Q: Which surface does the binder cover on this LysM domain-containing protein from Paenibacillus?
The target sequence is: MSHTVRPGESLYLIAQMYHVDWRDIANANGIMSPYNIYPGQVLIIPGGGSPKGGTCHHHVVQKGESLHIIATYYGTTWQTLAAMNHIKNPDLINPGLLLKIPC
The starting design, a 76-residue minibinder, is: SSEEENMREMTRLTQELLRQQNETFRRHMRRIAAAMRRLGGGAAEAAEAAILREMDREMARLKADWERKLRAVRAR

Backbone model:
Amino acid sequence: MSHTVRPGESLYLIAQMYHVDWRDIANANGIMSPYNIYPGQVLIIPGGGSPKGGTCHHHVVQKGESLHIIATYYGTTWQTLAAMNHIKNPDLINPGLLLKIPC
Amino acid sequence: SSEEENMREMTRLTQELLRQQNETFRRHMRRIAAAMRRLGGGAAEAAEAAILREMDREMARLKADWERKLRAVRAR
Repeated sequence: MSHTVRPGESLYLIAQMYHVDWRDIANANGIMSPYNIYPGQVLIIPGGGSPKGGTCHHHVVQKGESLHIIATYYGTTWQTLAAMNHIKNPDLINPGLLLKIPC
Repeated sequence: SSEEENMREMTRLTQELLRQQNETFRRHMRRIAAAMRRLGGGAAEAAEAAILREMDREMARLKADWERKLRAVRAR
């Protein structure tokens, strides 16, 4: 799976988006200290990404989480999560619910 | 509604966490680059390792603070 670097992104931010260790992205792409990346650069994302449009992660809803919080954490939208997981009412997500997270 | 306000606040806090982590990473990478310009060989490697450990601790603190703030919003 690949990610094209956008302005303002760092390896750490991209790693958070894909729920992987930023060091694993650096290693997969031959990026060495001090780990500079540049807008337009295409990065290989190791370790569990699905093709675009598929599921990259599963997330178990924790106490105090909402679709907005979870979506923001994974770099997507609550509308996308709701559609993907067939959630008609986002207010009805409870702790323990298993969510599919898109790439 | 009160729930909508809480949702907006939690979203804002999460976006702030992401900004803080991104800024923290960039700051520590600049410190590593500076150390590499000043130091050679083993000293540069040791400085890099120390800076990365410090960064990891800072990232953990940011996440813990964020979790605390989320709990406070949910309790309102």

A: The binder's two helices lie across a patch formed by the target's helical residues L11, Y12, L13, Q16, W22 and R23, bordered by loops carrying G8 to S10 and S33 to Y35. Each verdict here reflects how a structure prediction model sees the interface, so structures and outcomes alike are computed, not measured. Every mutant is built on and compared with the reference, the best design so far.

Q: What does F25→Y + E48→R do to the starting design?

A: Binder F25, in the first helix, sits against target S10, L11, Y12 and W22, while E48, in the second, hydrogen bonds to target S33 and Y35. The mutant is predicted to be severely damaging, and no reliable pose emerges. A hydroxyl enters a snug site and a hydrogen bond acceptor becomes a positive donor, so either could be responsible.

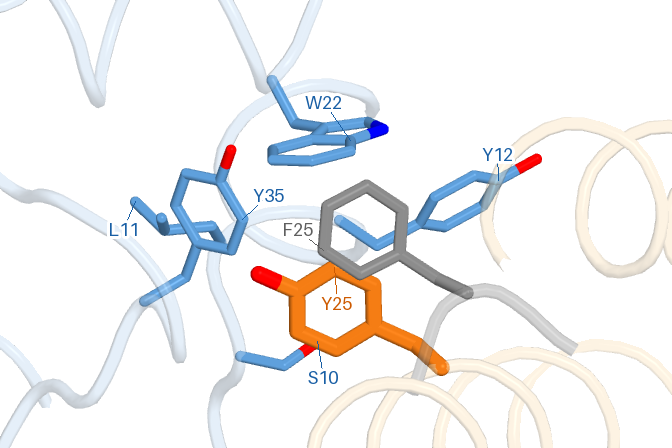
F25→Y near target S10, L11, Y12, W22 and Y35, with the old side chain gray, the new one orange and target residues blue. These views use one predicted model apiece and draw its polar contacts as dashes; some don't hold up in repeat predictions, and the text doesn't count them.

Q: And M36→R?

A: M36, in the binder's first helix, rests against target S33. The substitution is predicted to be neutral and is not kept. Arginine touches the same serine, and the pose shifts, bringing binder M7 to target H59 and Y73 and binder M10 to Y73. This position probably lies open enough to accept a charge.

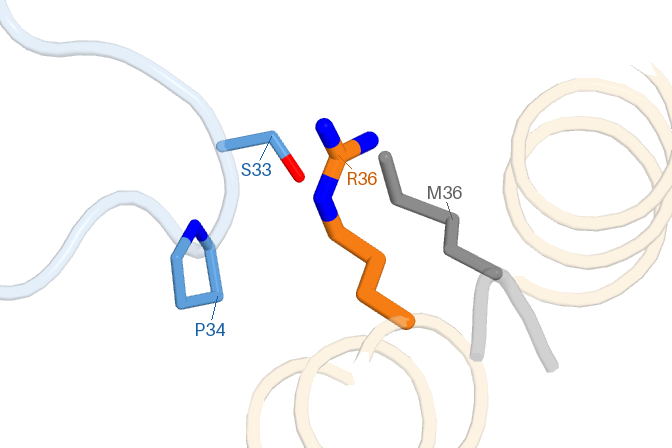
M36→R beside target S33 and P34.

Q: What happens with R26→F?

A: R26, in the first helix, touches target G8 and hydrogen bonds to its backbone. The mutant outperforms the start in silico and becomes the reference. Phenylalanine gives up that bond but lies along target G8, E9 and S10. In the shifted pose, binder L18 also reaches target Q16, and M36 reaches P34. Glycine leaves the loop's backbone exposed, and a flat ring probably covers it better than a flexible, charged chain.

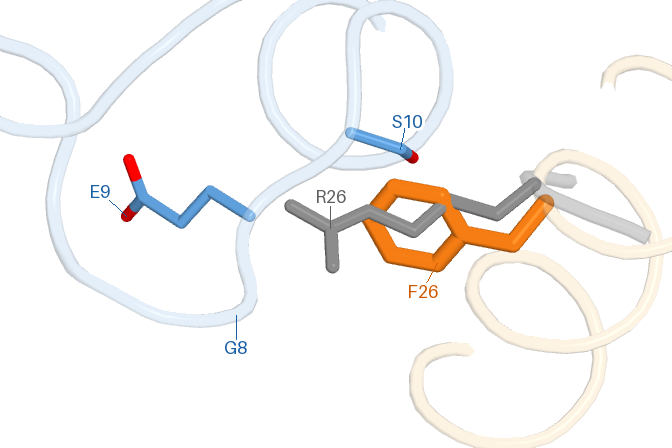
R26→F beside target G8, E9 and S10.

Q: How does M59→L + R74→M fare?

A: Both are in the second helix, where M59 leans on target Y12 and R74 has no steady partner. The pair is predicted to impair binding and is dropped. The pose moves, with leucine still against Y12 and M74 grazing target E65. Branched leucine may fit the ring less well than pliable methionine, but the substitutions cannot be separated.

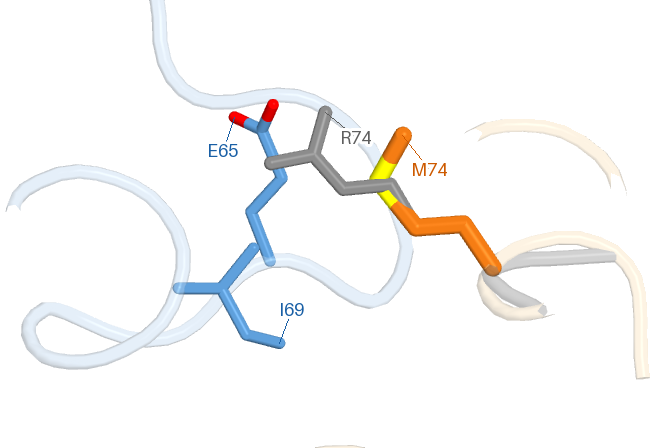
R74→M near target E65 and I69, with the old binder laid onto the new pose.

Q: What about N22→D + F25→W?

A: Binder N22, in the first helix, hydrogen bonds to the target's S10 side chain and the backbone of G8 and S10, and touches L13. F25 occupies its site by Y12 and W22. This mutant underperforms in silico. Aspartate only brushes S10, and tryptophan extends to target Y35. The pose shifts, parting binder L18 from target L13 and Q16, and F26 from G8. Aspartate lacks asparagine's donor group, which could explain the lost bonds, though the larger ring may also displace the helix.

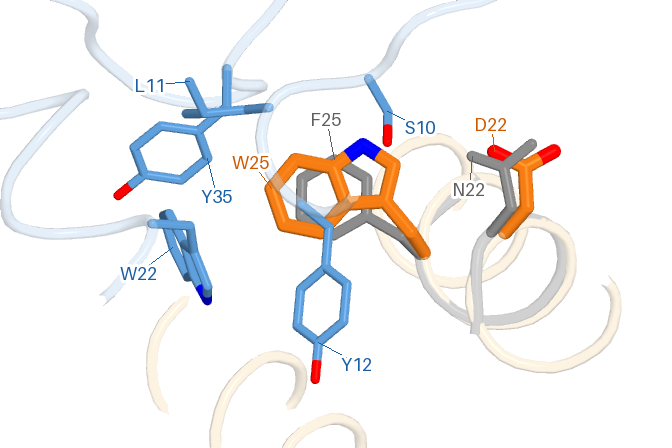
N22→D + F25→W near target S10, L11, Y12, W22 and Y35, with the old binder laid onto the new pose.

Q: What comes of F25→Y + M36→L?

A: F25 meets target S10, L11, Y12 and W22, and M36 lies against S33 and P34. The combination is predicted to be strongly deleterious. Leucine preserves the methionine's contacts, whereas tyrosine loses L11, and binder L18 leaves target Q16. Suspicion falls on the tyrosine, although this pair does not isolate it.

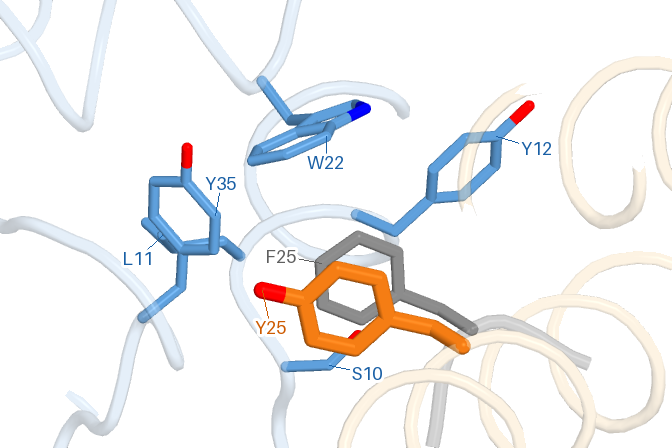
F25→Y among target S10, L11, Y12, W22 and Y35.

Q: And L52→Y?

A: L52, in the second helix, presses against target W22. The substitution is predicted to impair binding severely, and the model finds no dependable placement for the binder. A long ring with a polar tip probably cannot fit the space leucine fills beside the tryptophan.

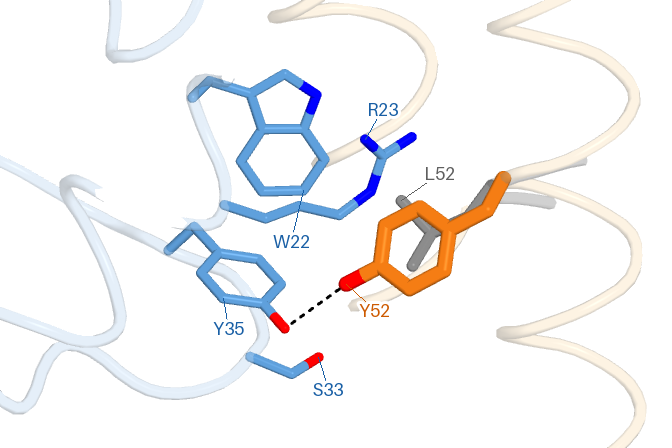
L52→Y near target W22, R23, S33 and Y35.

Q: What does E48→M + L52→V do?

A: E48 hydrogen bonds to target S33 and Y35, and L52, a helical turn away, touches W22. The mutant underperforms by a wide margin in silico, and its pose is too uncertain to read contacts from. Methionine cannot replace glutamate's hydrogen bonds, and valine is shorter than leucine and less suited to a helix. Either could account for the result.

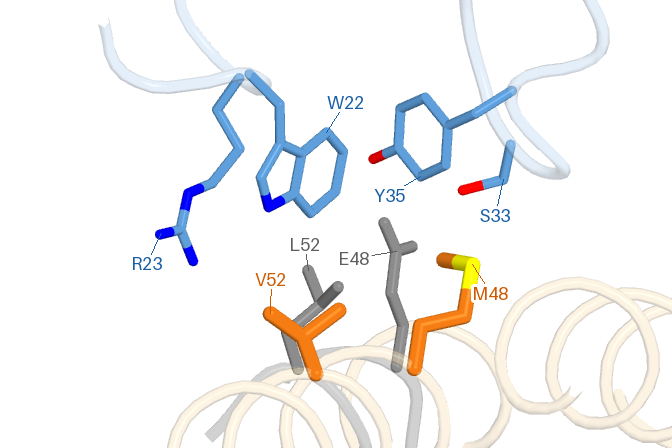
E48→M + L52→V near target W22, R23, S33 and Y35.

Q: What about F25→Y alone?

A: The phenylalanine nestles among target S10, L11, Y12 and W22. Adding just a hydroxyl is predicted to be highly damaging. Tyrosine keeps those neighbors and hydrogen bonds to the backbone of target Y35, while binder M29 gains W22. However, binder N22 loses its bond to the S10 backbone, F26 leaves G8 and L18 leaves Q16. Making room for the hydroxyl seems to cost more along the helix than the new bond returns. This substitution could by itself explain both earlier mutants containing it.

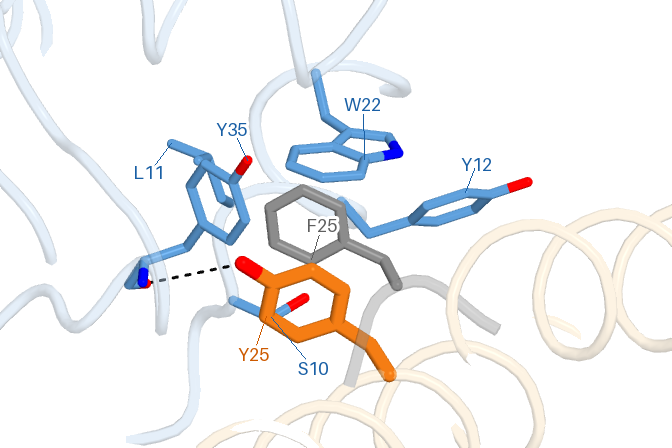
F25→Y with target S10, L11, Y12, W22 and Y35.

Q: How does L18→I + L52→K compare?

A: L18, in the first helix, contacts target L13 and Q16, and L52 contacts W22. The pair is predicted to be strongly deleterious. In a shifted pose, isoleucine only skims target L13 and Y73, while lysine trades W22 for contact and a hydrogen bond with Y35. Both hydrophobic contacts suffer, so the blame cannot be assigned to one.

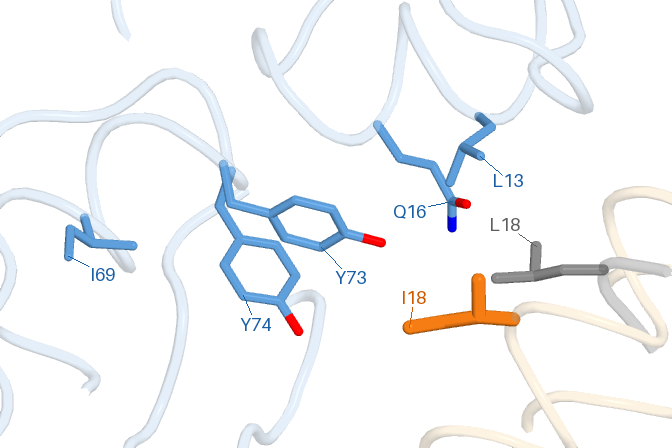
L18→I near target L13, Q16, I69, Y73 and Y74.

Q: And L70→F?

A: L70, late in the second helix, makes no lasting contact with the target. The substitution is predicted to be tolerated, with no gain, so the reference stands. Phenylalanine reaches target I69, but the pose moves and binder L18 loses Q16. The gain and loss may cancel.

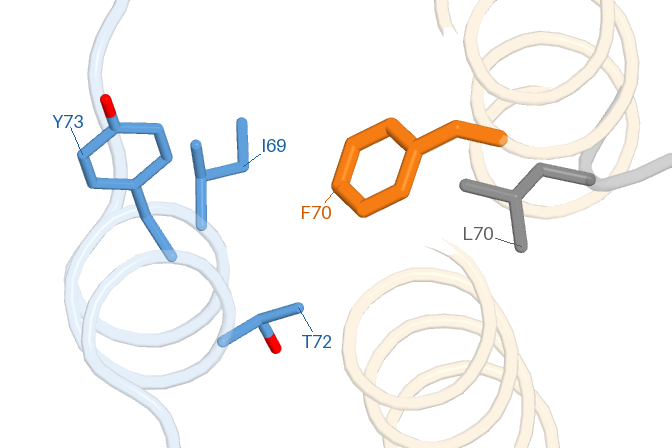
L70→F near target I69, T72 and Y73.

Q: What happens with F26→Y + D56→E?

A: F26 covers target G8, E9 and S10, and D56, in the second helix, forms a salt bridge with target R23. The mutant underperforms in silico. Tyrosine touches G8 and S10 and hydrogen bonds to the backbone of G8 and E9, and glutamate keeps the bridge. The contacts look sound and do not clearly explain the decline.

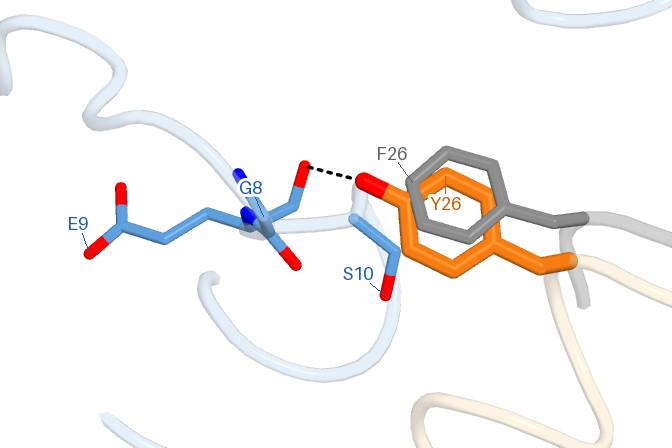
F26→Y beside target G8, E9 and S10.

Q: What about L18→Y + H28→Y?

A: L18 lies against target L13 and Q16, whereas H28, also in the first helix, has no steady target partner. The pair is predicted to be advantageous, and both substitutions enter the reference. Y18 retains its neighbors, Y28 stays clear of the target, and the pose shifts, separating binder M36 from target P34. The ring at 18 may cover more surface, or Y28 may help the binder's own fold, but neither is seen alone.

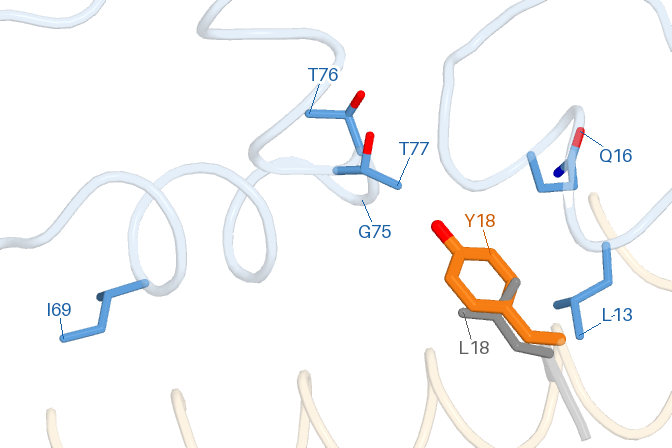
L18→Y near target L13, Q16, I69, G75, T76 and T77.

Q: And F25→W on this reference?

A: F25 still sits against target S10, L11, Y12 and W22. The substitution is predicted to impair binding. Tryptophan adds target Y35, but the pose shifts, binder N22 loses its bond to the S10 backbone, and F26 comes away from G8 and E9. As with tyrosine, a group larger than phenylalanine seems to pry the helix from that loop.

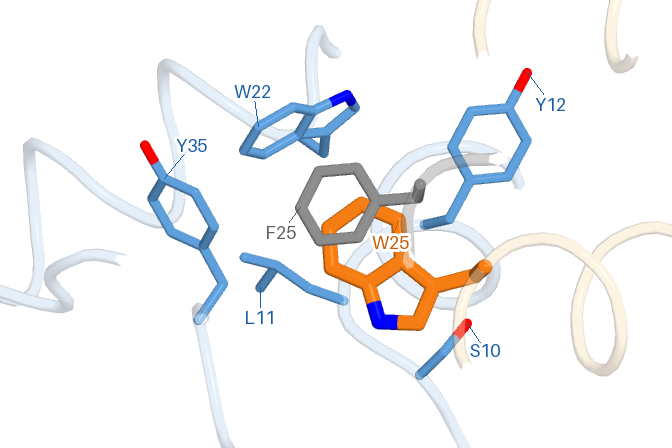
F25→W among target S10, L11, Y12, W22 and Y35.

Q: How does F26→L fare?

A: The F26 ring spans target G8, E9 and S10. Leucine is predicted to be deleterious there. The pose changes and only the S10 contact remains. Hydrophobicity alone appears insufficient, and the breadth of the flat ring probably matters.

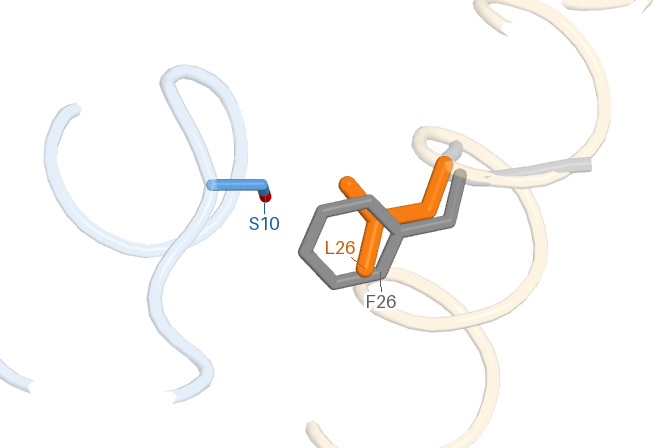
F26→L beside target S10, with the old binder laid onto the new pose.

Q: What does D56→A do?

A: D56 pairs with the positive charge of target R23. This mutant underperforms the reference in silico. Alanine makes no steady target contact, which suggests that the salt bridge helps hold the second helix in place.

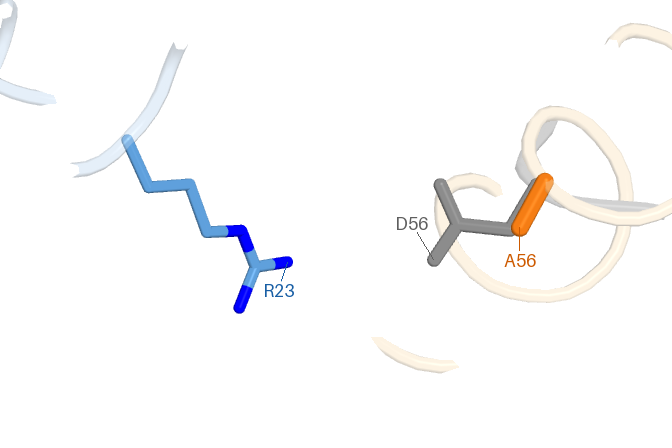
D56→A opposite target R23.

Q: And M10→F?

A: M10, early in the first helix, only grazes target T72. The substitution is predicted to be very damaging. Phenylalanine finds no consistent partner, and losing so faint a contact does not explain so large an effect.

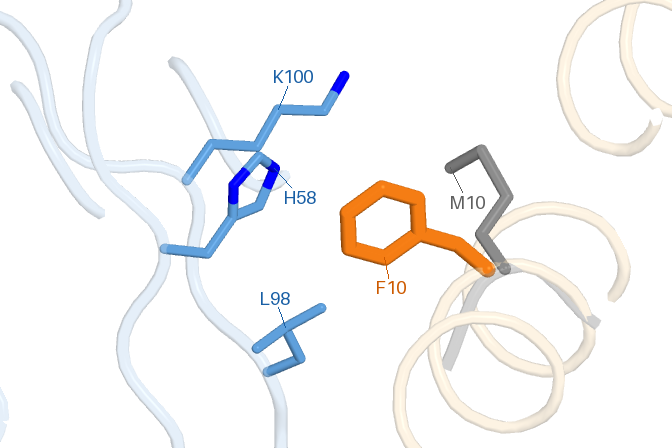
M10→F with target H58, L98 and K100, the old binder laid onto the new pose.

Q: What comes of A60→R + W66→N?

A: Both lie in the second helix, where A60 has no steady target contact and W66 just brushes target G75. The pair is predicted to improve binding and joins the reference. Neither new residue holds a contact with the target, so the contacts offer no explanation. A more polar surface may suit the binder, but neither substitution can be credited individually.

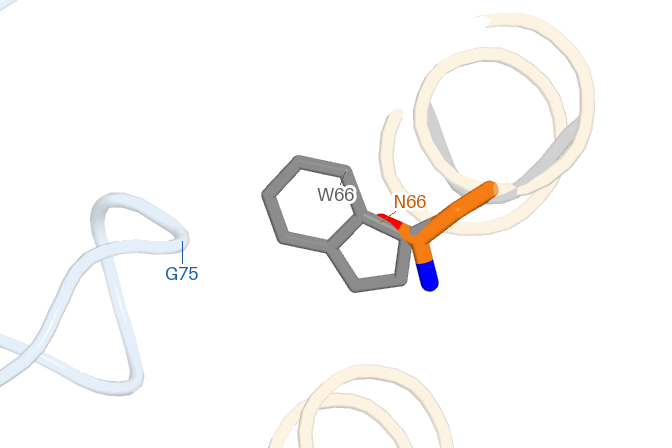
W66→N near target G75.

Q: Which design comes out best overall?

A: The one carrying L18→Y + R26→F + H28→Y + A60→R + W66→N, which far outperforms the start in silico and has a confidently predicted interface. It keeps the central contacts and also engages a further patch. Binder M7 meets target I69, T72 and Y73, M10 touches Y73, and Y18 reaches T77. Binder T11 hydrogen bonds to T72, and R74 to the backbone of Y73.
Its sequence is: SSEEENMREMTRLTQELYRQQNETFFRYMRRIAAAMRRLGGGAAEAAEAAILREMDREMRRLKADNERKLRAVRAR

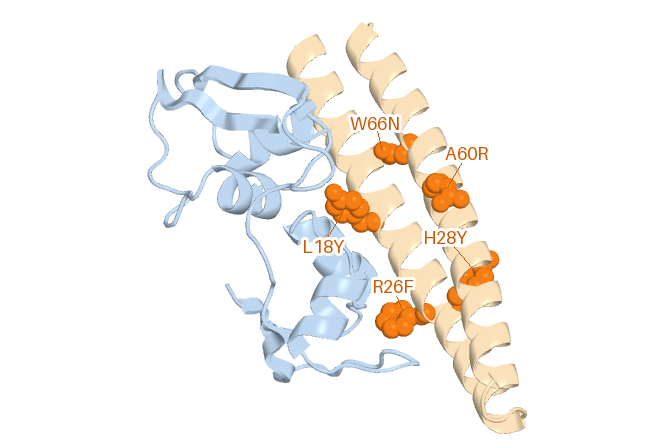
The whole final complex, with the target pale blue, the binder pale orange and side chains that differ from the start as orange spheres.

Q: What does this target want from a binder?

A: The predictions favor phenylalanine at binder position 25, against target Y12 and W22, and another at 26, lying along the G8 to S10 loop. They also favor leucine at 52 beside target W22 and an acidic residue at 56 facing R23. On less direct evidence, from paired substitutions, they favor asparagine at 22 and glutamate at 48 for hydrogen bonds to the target's loops, tyrosine at 18 over L13 and Q16, and methionine at 59 against Y12. Positions 36 and 70 allow some variation.

They argue against enlarging residue 25, putting leucine or arginine at 26, tyrosine at 52 or phenylalanine at 10, and removing the charge at 56. An added contact or hydrogen bond brings no predicted benefit here when it comes with a looser hold on the G8 to S10 loop.